# Fitting a nanobody to the strands and loops of an aldolase

How does a binder grip a surface where greasy side chains, charges and backbone groups lie side by side? It has to cover the nonpolar parts while offering any polar group it buries a substitute for water. That is the problem at this site on 2,4-dihydroxyhept-2-ene-1,7-dioic acid aldolase from Alphaproteobacteria, whose sequence here may represent a single domain.

Target: MKISESRVETQNAGRYLAQLCKHFAHKLPVELDDTVGSIAFSIGICRLEAQPAALLMRCESPDAAALDQLQTVIADHVARFGWREAPEIVWRSR

Starting nanobody: QVQLQESGGGLVQAGGSLRLSCAASGNTARFRVIGWYRQAPGKEREFVAAISRDGIEGYADSVKGRFTISRDNAKNTVYLQMNSLKPEDTAVYYCASFAETYWGQGTQVTVSS

The two are predicted to dock like this:
């Protein structure tokens, strides 16, 4: 299993979390419980937490190629939802 | 609080089928996304499948097309139908809440060649 994490500095974490979860919920299993969310992709699981000044993201995939795909999917959606703010997204391997 | 109990594991020949059950109890059990995970000897736990409250199904690529997850909300039970089993499906299978806060005890599935 391969894991990566990102801390996205933003005052809009709650909105990004809600938008991500809502976007995927009718196609994929999604759980959103207050400020914590999880999304099951065929290539891995994305776990999210909204804090007042940050969106925490964690991707867990069976291999490096799947992890890279999952990171790309998540980052692209956050960038789309945050087009005005343009938040910086940097992934760190664990 | 959610409590989870797996059943239905066993020994089966390759190509065979098994159906696992996960009985869920607790005051929020029917609102949870419930997933199946598995752990083979010497390997890390891996995601298998999950089903949302509303019945939206998700599968890992390794089992897609062979396994089917379903739920009966009246019985608070989630099922994993496993078809076309392979020796590499041999593992302890756990049901868990999707946030991994609540876990069952696990049920052994052994697929002989």
């Amino acid at each position: 299993m391969k894991i990566s994490e990102s801390r996205v500095e933003t005052q809009n974490a709650g909105r990004y979390l809600a938008q991500l979860c809502k976007h995927f919920a009718h196609k994929l299993p999604v759980e959103l419980d207050d400020t914590v969310g999880s999304i099951a992709f065929s290539i891995g699981i994305c776990r999210l937490e909204a804090q007042p000044a940050a969106l925490l993201m964690r991707c867990e995939s069976p291999d490096a190629a799947a992890l890279d795909q999952l990171q790309t999917v998540i980052a692209d959606h956050v960038a789309r939802f945050g087009w005005r703010e343009a938040p910086e997204i940097v992934w760190r391997s664990r | 609080q959610v409590q989870l109990q797996e059943s239905g594991g066993g020994l089966v020949q390759a190509g065979g089928s098994l159906r696992l059950s996960c009985a869920a109890s607790g005051n929020t059990a029917r609102f949870r996304v419930i997933g199946w995970y598995r752990q083979a000897p010497g390997k890390e736990r891996e995601f298998v499948a999950a089903i949302s409250r509303d019945g939206i199904e998700g599968y890992a690529d390794s089992v897609k097309g062979r396994f089917t997850i379903s739920r009966d909300n009246a019985k608070n039970t989630v099922y994993l139908q496993m078809n076309s089993l392979k020796p590499e499906d041999t593992a302890v299978y756990y049901c868990a809440s999707f946030a991994e806060t609540y876990w069952g005890q696990g049920t052994q599935v052994t697929v002989s060649s």

Every structure and binding effect described here is inferred by computation, and none has been observed experimentally. Residues are numbered sequentially along each chain, without an antibody numbering scheme. Each trial swaps residues in the binder and is compared with the parent, the best design up to that point.

## Trial 1: p.Phe31Ile

The binder's Phe31, in CDR1, only grazes target Glu31. What happens when its ring becomes a branched aliphatic chain?

Prediction: The modelled interface improves, and Ile31 is carried forward. It makes the same faint contact, but its neighbours do more: binder Arg32 gains a backbone hydrogen bond to target Glu31, and binder Val33 now packs against target Pro29 and Val30. The benefit is probably indirect, through how the loop settles.

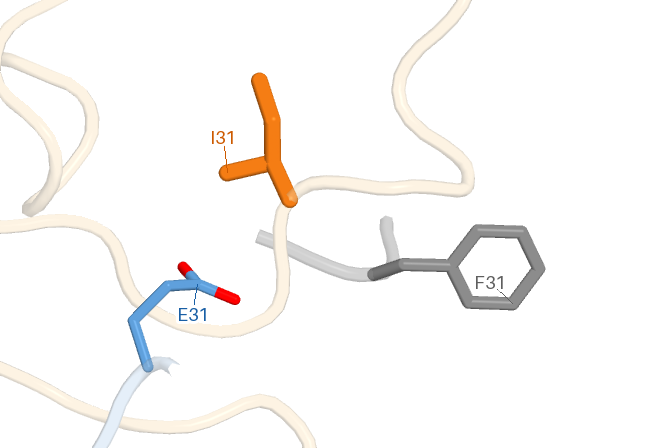
The p.Phe31Ile swap beside target Glu31, with the old side chain gray, the new one orange and the target blue. These views use one predicted model apiece and draw its polar contacts as dashes; the text follows the consensus of the predictions, so the two can differ.

## Trial 2: p.Val33Lys

Binder Val33, also in CDR1, rests against target Pro29, Val30 and Glu31, with a backbone hydrogen bond to the last. How does a long, positive lysine compare?

Prediction: The swap is predicted to weaken binding greatly, and no reliable pose emerges. Although a target glutamate is nearby, lysine plausibly brings too much length and charge to a spot suited to compact, nonpolar packing.

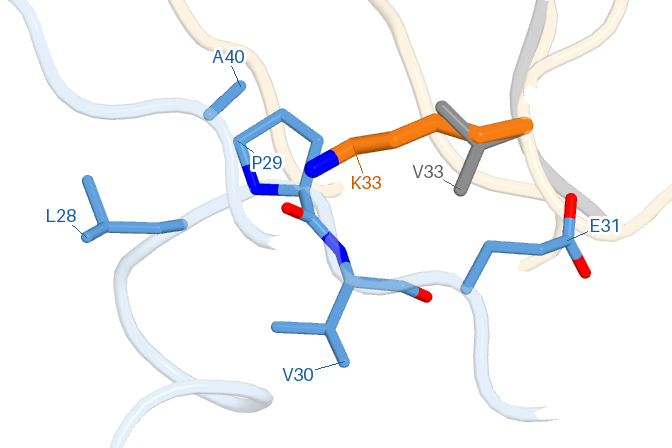
The p.Val33Lys variant laid onto the parent's pose, near target Pro29, Val30 and Glu31.

## Trial 3: p.Ala50Thr

In CDR2, binder Ala50 lies against target Pro29. What follows from exchanging its lone methyl for threonine's polar branch?

Prediction: A large predicted loss follows, with the binder's placement left uncertain. The space against the proline ring may be too tight for a branch, or offer no partner for a hydroxyl.

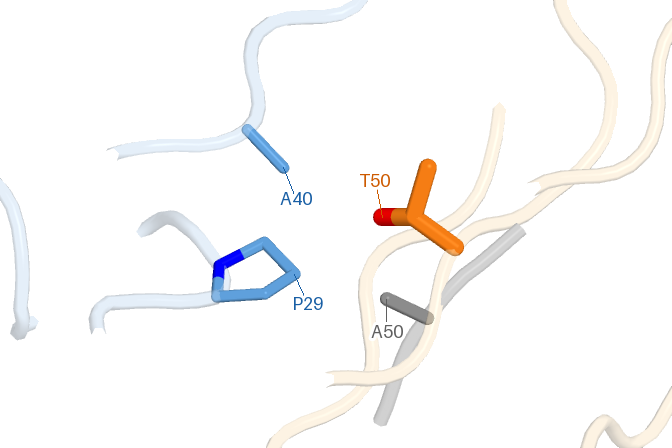
The p.Ala50Thr swap with target Pro29 and Ala40.

## Trial 4: p.Phe98His

Binder Phe98, in CDR3, contacts target Glu31, Ser38, Ile39, Ala40 and Ile45, and makes a backbone hydrogen bond to target Arg47. How does a different aromatic ring fare?

Prediction: Histidine is expected to reduce affinity sharply. Of those contacts, it keeps only the packing against target Glu31. Its smaller, more polar ring seems a poor cover for this largely nonpolar stretch of strand.

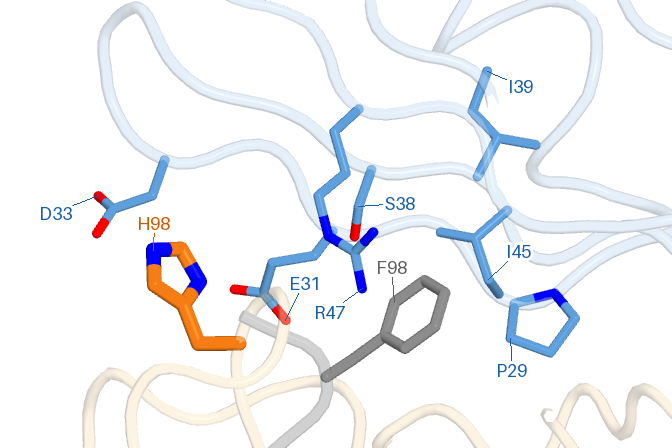
The p.Phe98His swap among target Glu31, Ser38, Ile39, Ile45 and Arg47.

## Trial 5: p.Arg30Tyr

In the parent, CDR1's Arg30 forms a salt bridge with target Asp33. What does a neutral aromatic side chain do here?

Prediction: The modelled interface deteriorates severely, and the complex cannot be placed with confidence. Tyrosine cannot form the ion pair, which is one likely cost.

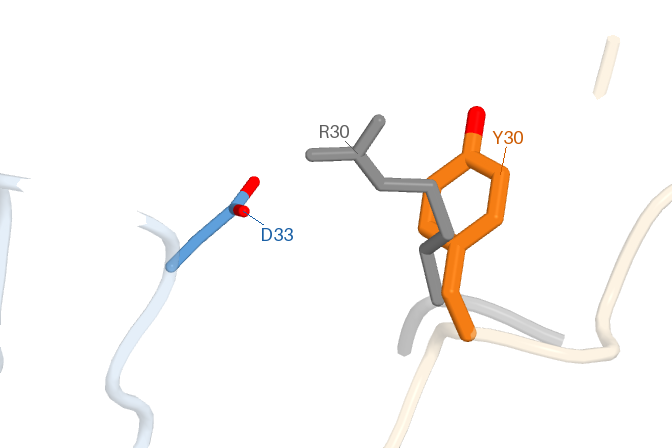
The p.Arg30Tyr variant superimposed on the parent's pose, beside target Asp33.

## Trial 6: p.Tyr59His

Binder Tyr59, in CDR2, just brushes target Phe41 and Ser42. What is the effect of a smaller ring at this fringe?

Prediction: The swap is predicted to strengthen binding, so His59 joins the parent. It retains only a slight touch on target Ser42, and the contacts do not explain the gain.

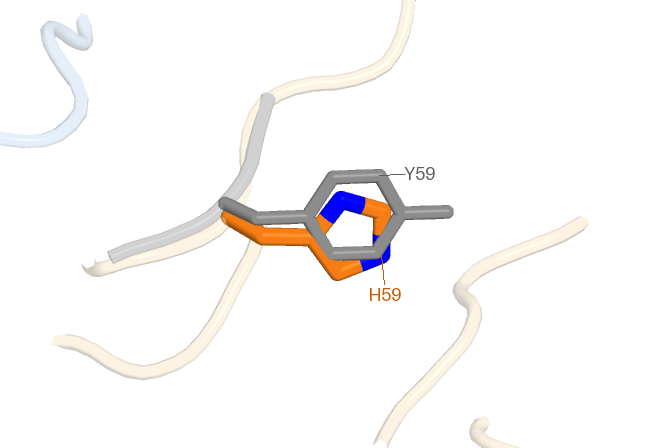
The p.Tyr59His swap, with no target residue close enough to be drawn.

## Trial 7: p.Gly58Arg

Gly58 of the binder's CDR2 has no side chain and scarcely meets target Pro29. What happens when arginine is installed?

Prediction: Arginine is predicted to diminish binding drastically, leaving no dependable pose. Its bulk or its positive charge may be at fault, but this trial cannot separate the two.

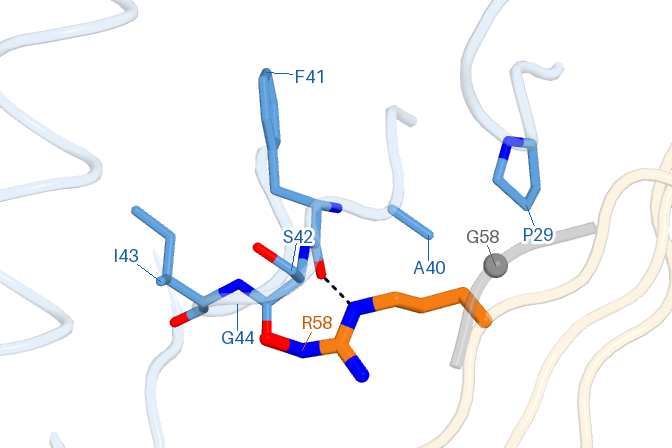
The p.Gly58Arg swap near target Pro29, Ala40, Phe41 and Ser42.

## Trial 8: p.Arg30Asp

Binder Arg30 still pairs with target Asp33. How does the interface respond if its charge is reversed?

Prediction: The result is a predicted loss. Binder Asp30 merely skims target Glu31, and binder Val33 loses its packing on target Pro29. Both replacements at position 30 give up the salt bridge, suggesting that it helps. Charge is unlikely to be the whole story, since neutral tyrosine fares worse than aspartate.

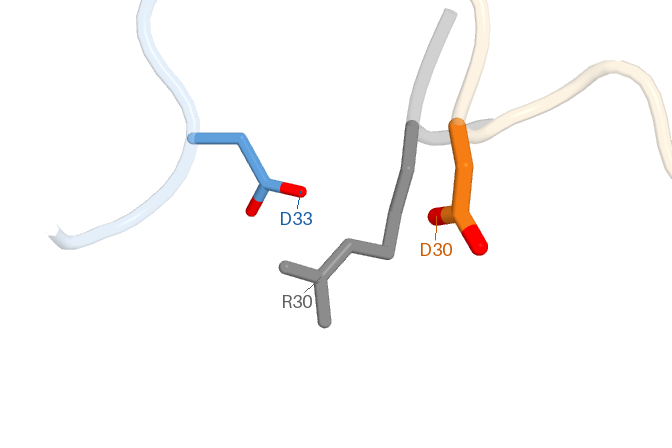
The p.Arg30Asp swap beside target Asp33.

## Trial 9: p.Val33Thr

Threonine has nearly the shape of binder Val33, which sits on target Pro29, Val30 and Glu31. What does trading one methyl for a hydroxyl do?

Prediction: The swap is expected to reduce affinity greatly, and the model finds no convincing pose. With size almost unchanged, polarity is the likely cause: a hydroxyl is costly to strip of water unless it finds another partner.

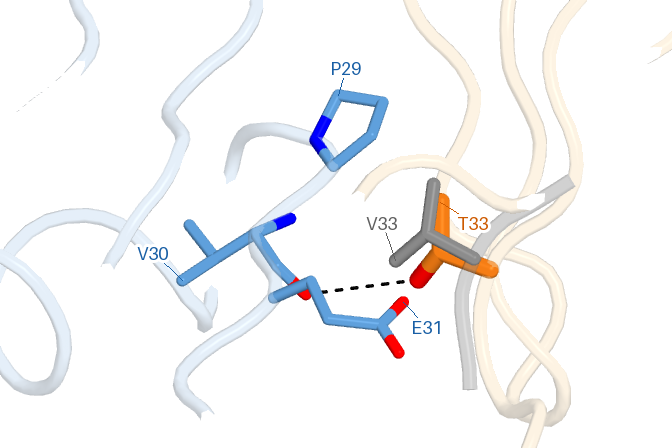
The p.Val33Thr swap against target Pro29, Val30 and Glu31.

## Trial 10: p.Phe98Gly

Binder Phe98 spans target Glu31, Ser38, Ile39, Ala40 and Ile45, with a backbone hydrogen bond to target Arg47. What follows when its side chain is removed?

Prediction: The predicted loss is large. Gly98 makes only a backbone hydrogen bond to target Ser38. In the binder's framework, Tyr37 loses a hydrogen bond to target Arg47, while Glu44 gains packing on target Met1. These new contacts apparently cannot replace the ring's broad coverage.

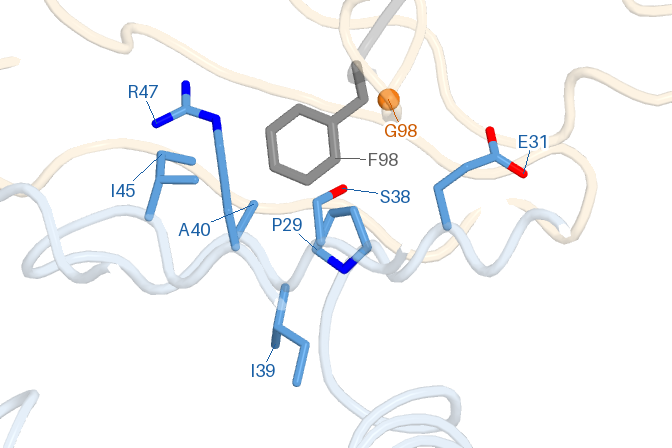
The p.Phe98Gly swap with target Ser38, Ile39, Ala40, Ile45 and Arg47.

## Trial 11: p.Glu57Asp + p.Gly58Glu

In CDR2, binder Glu57 lightly touches target Lys27 and Pro29, while Gly58 grazes that same proline. What comes of shortening one acid and adding another next door?

Prediction: The pair is predicted to boost binding, and both swaps are kept. Asp57 remains marginal, whereas Glu58 packs against target Leu28, Pro29, Phe41 and Ser42. Glutamate's methylene groups may fill space that glycine leaves empty, but the swaps arrive together, so neither can claim the gain alone.

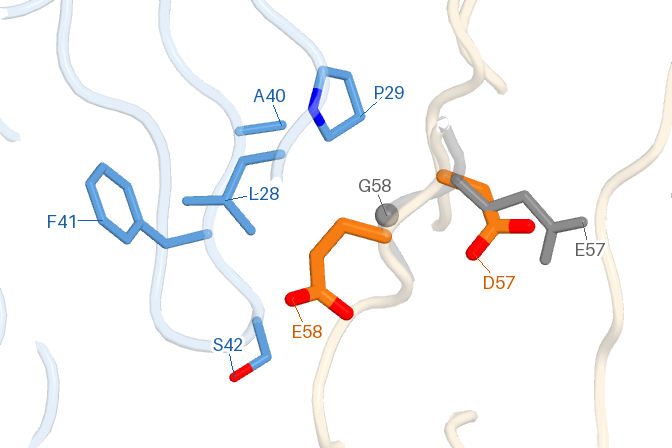
The p.Glu57Asp + p.Gly58Glu swaps near target Leu28, Pro29, Phe41 and Ser42.

## Trial 12: p.Arg32Lys

Binder Arg32, in CDR1, makes a backbone hydrogen bond to target Glu31. Does the choice of positive side chain matter?

Prediction: Predicted binding is essentially unchanged, and the parent keeps arginine. Lys32 makes the same hydrogen bond and preserves the charge, which probably explains the tolerance.

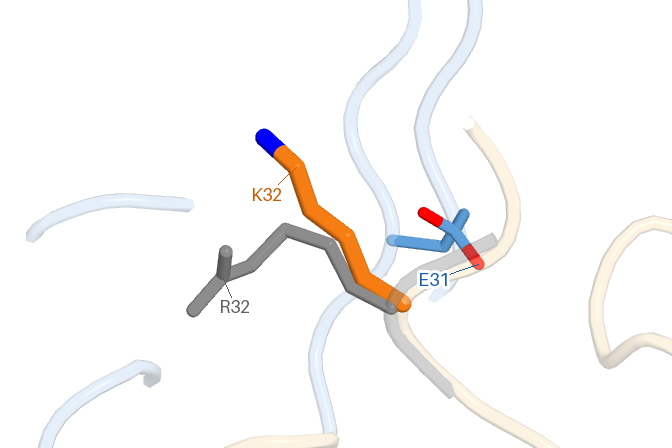
The p.Arg32Lys swap beside target Glu31.

## Trial 13: p.Phe98Tyr

In this parent, binder Phe98 covers target Ser38, Ile39, Ala40 and Ile45 and keeps its backbone hydrogen bond to target Arg47. What does a hydroxyl at the ring's tip change?

Prediction: Tyrosine is predicted to weaken binding severely, and no trustworthy pose remains. The hydroxyl may collide with its surroundings or be buried unpaired. Together with histidine, this suggests that aromaticity alone is insufficient.

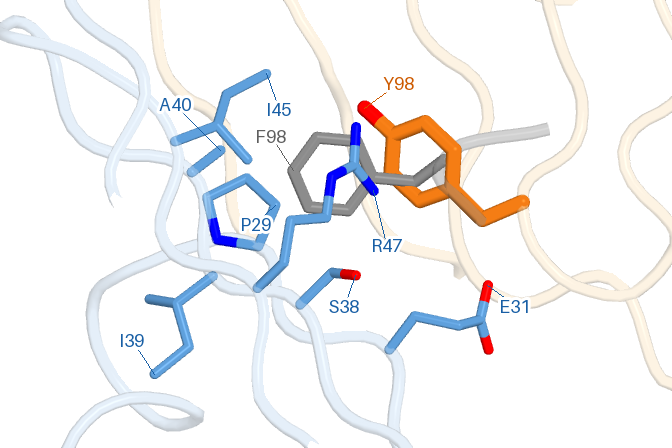
The p.Phe98Tyr variant laid onto the parent's pose, near target Ser38, Ile39, Ala40 and Ile45.

## Trial 14: p.Glu58Asn

Binder Glu58 reaches target Leu28, Pro29, Phe41 and Ser42. How does a shorter, neutral amide compare?

Prediction: The modelled interface deteriorates sharply. Asn58 keeps target Leu28 and Pro29 and adds a hydrogen bond to the backbone of target Ala40, but no longer packs on Phe41 or Ser42. Since arginine also fares poorly here, glutamate may offer a particular combination of reach and charge.

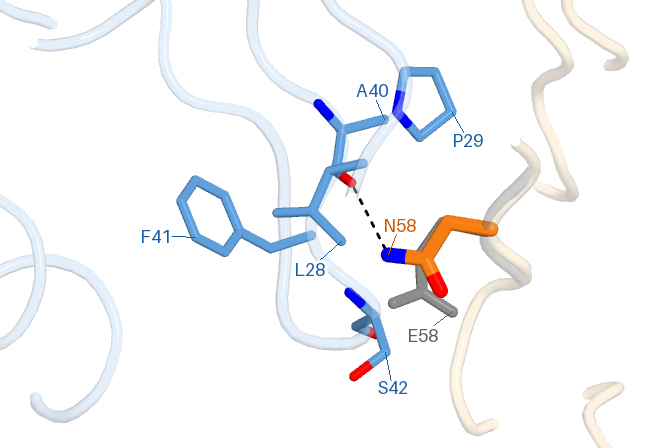
The p.Glu58Asn swap among target Leu28, Pro29, Ala40, Phe41 and Ser42.

## Trial 15: p.Phe98Gly

Binder Phe98 still contacts target Ser38, Ile39, Ala40, Ile45 and Arg47. How does glycine fare now that the parent carries Asp57 and Glu58?

Prediction: Again there is a large predicted loss. Gly98 is left with a backbone hydrogen bond to target Ser38, so the added CDR2 packing does not seem to make the ring dispensable.

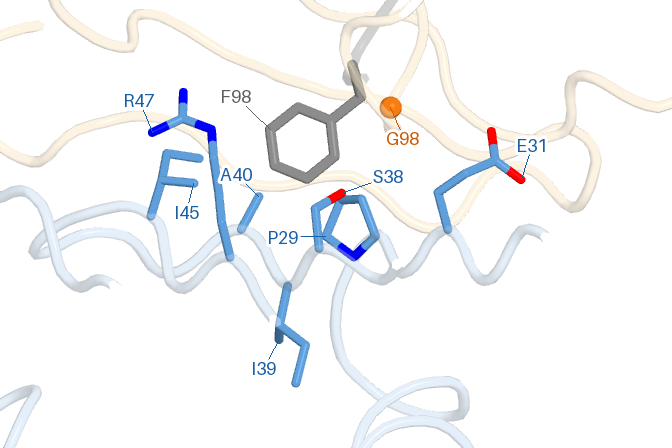
The p.Phe98Gly swap near target Ser38, Ile39, Ala40 and Ile45.

## Trial 16: p.Val33Ile

Binder Val33 packs on target Pro29, Val30 and Glu31, with its backbone hydrogen bond to Glu31. What does one extra nonpolar carbon do?

Prediction: Isoleucine is predicted to diminish binding greatly. It touches the same three residues, and binder Ile56 gains contact with target Pro29, but binder positions 32 and 33 both lose their backbone hydrogen bonds to target Glu31. The added bulk may push CDR1 out of hydrogen-bonding alignment.

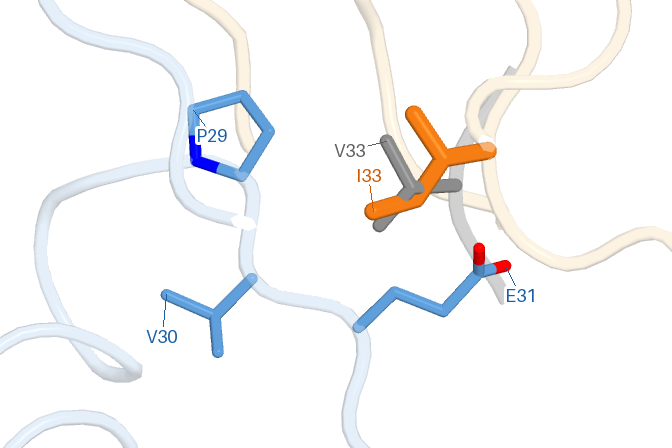
The p.Val33Ile swap against target Pro29, Val30 and Glu31.

## Trial 17: p.Val33Ile + p.Asp57Glu

Binder Val33 holds target Pro29, Val30 and Glu31, while binder Asp57 skims target Lys27 and Pro29. What happens when both grow by a carbon?

Prediction: The pair is expected to reduce affinity sharply. Ile33 keeps the packing, but both backbone hydrogen bonds to target Glu31 again vanish. Glu57 stays marginal, and binder Ile56 trades target Lys27 for Pro29. The previous trial suggests that isoleucine is enough to account for a large loss.

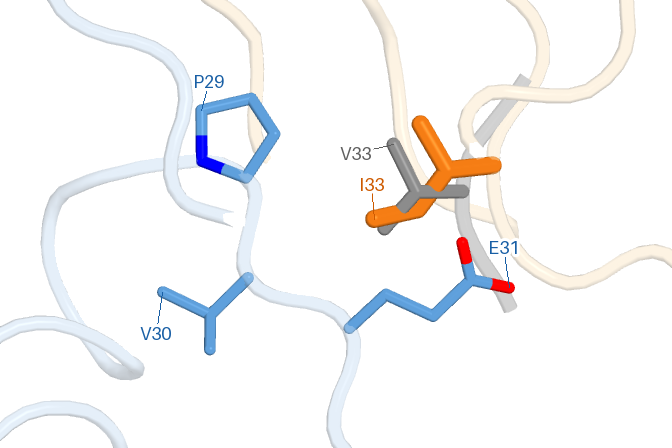
The p.Val33Ile swap of this pair, with target Pro29, Val30 and Glu31.

## The resulting design

The best design comes from trial 11 and carries p.Phe31Ile + p.Glu57Asp + p.Gly58Glu + p.Tyr59His. It shows a large predicted gain over the start, and its interface is modelled with confidence.

Final nanobody: QVQLQESGGGLVQAGGSLRLSCAASGNTARIRVIGWYRQAPGKEREFVAAISRDGIDEHADSVKGRFTISRDNAKNTVYLQMNSLKPEDTAVYYCASFAETYWGQGTQVTVSS

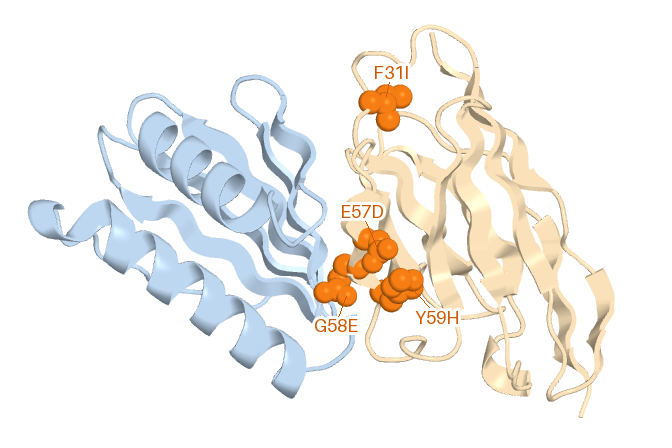
The whole final complex, with the target pale blue, the binder pale orange and side chains that differ from the start as orange spheres.

## What does this target want from a binder?

The predictions favor closely fitted nonpolar side chains at three binder positions. Phe98 covers target Ser38, Ile39, Ala40 and Ile45. Val33 fits target Pro29 to Glu31 while allowing the backbone hydrogen bonds, and little Ala50 meets target Pro29.

Around these, they favor Glu58 reaching from target Leu28 to Ser42, alongside binder Asp57. They also prefer Ile31 and His59 to the larger rings they replace, and accept arginine or lysine at binder position 32. Binder Arg30 is preferred to both alternatives tried, although its salt bridge is not among the final model's contacts.

Other binder residues support the modelled interface but are untested. Phe47 packs on target Ala40 and Ile45, Ile56 lies along target His26 to Leu28, and Asp61 hydrogen-bonds to target Ser42. Glu100 pairs with target Arg47, though it also sits near the like charge of target Glu60.

The predictions argue against added polarity at binder positions 33, 50 and 98, extra bulk at 33, removal of the ring at 98, and arginine or asparagine at 58. At the core of this site, they favor a fit so exact that one added hydroxyl or carbon can spoil it.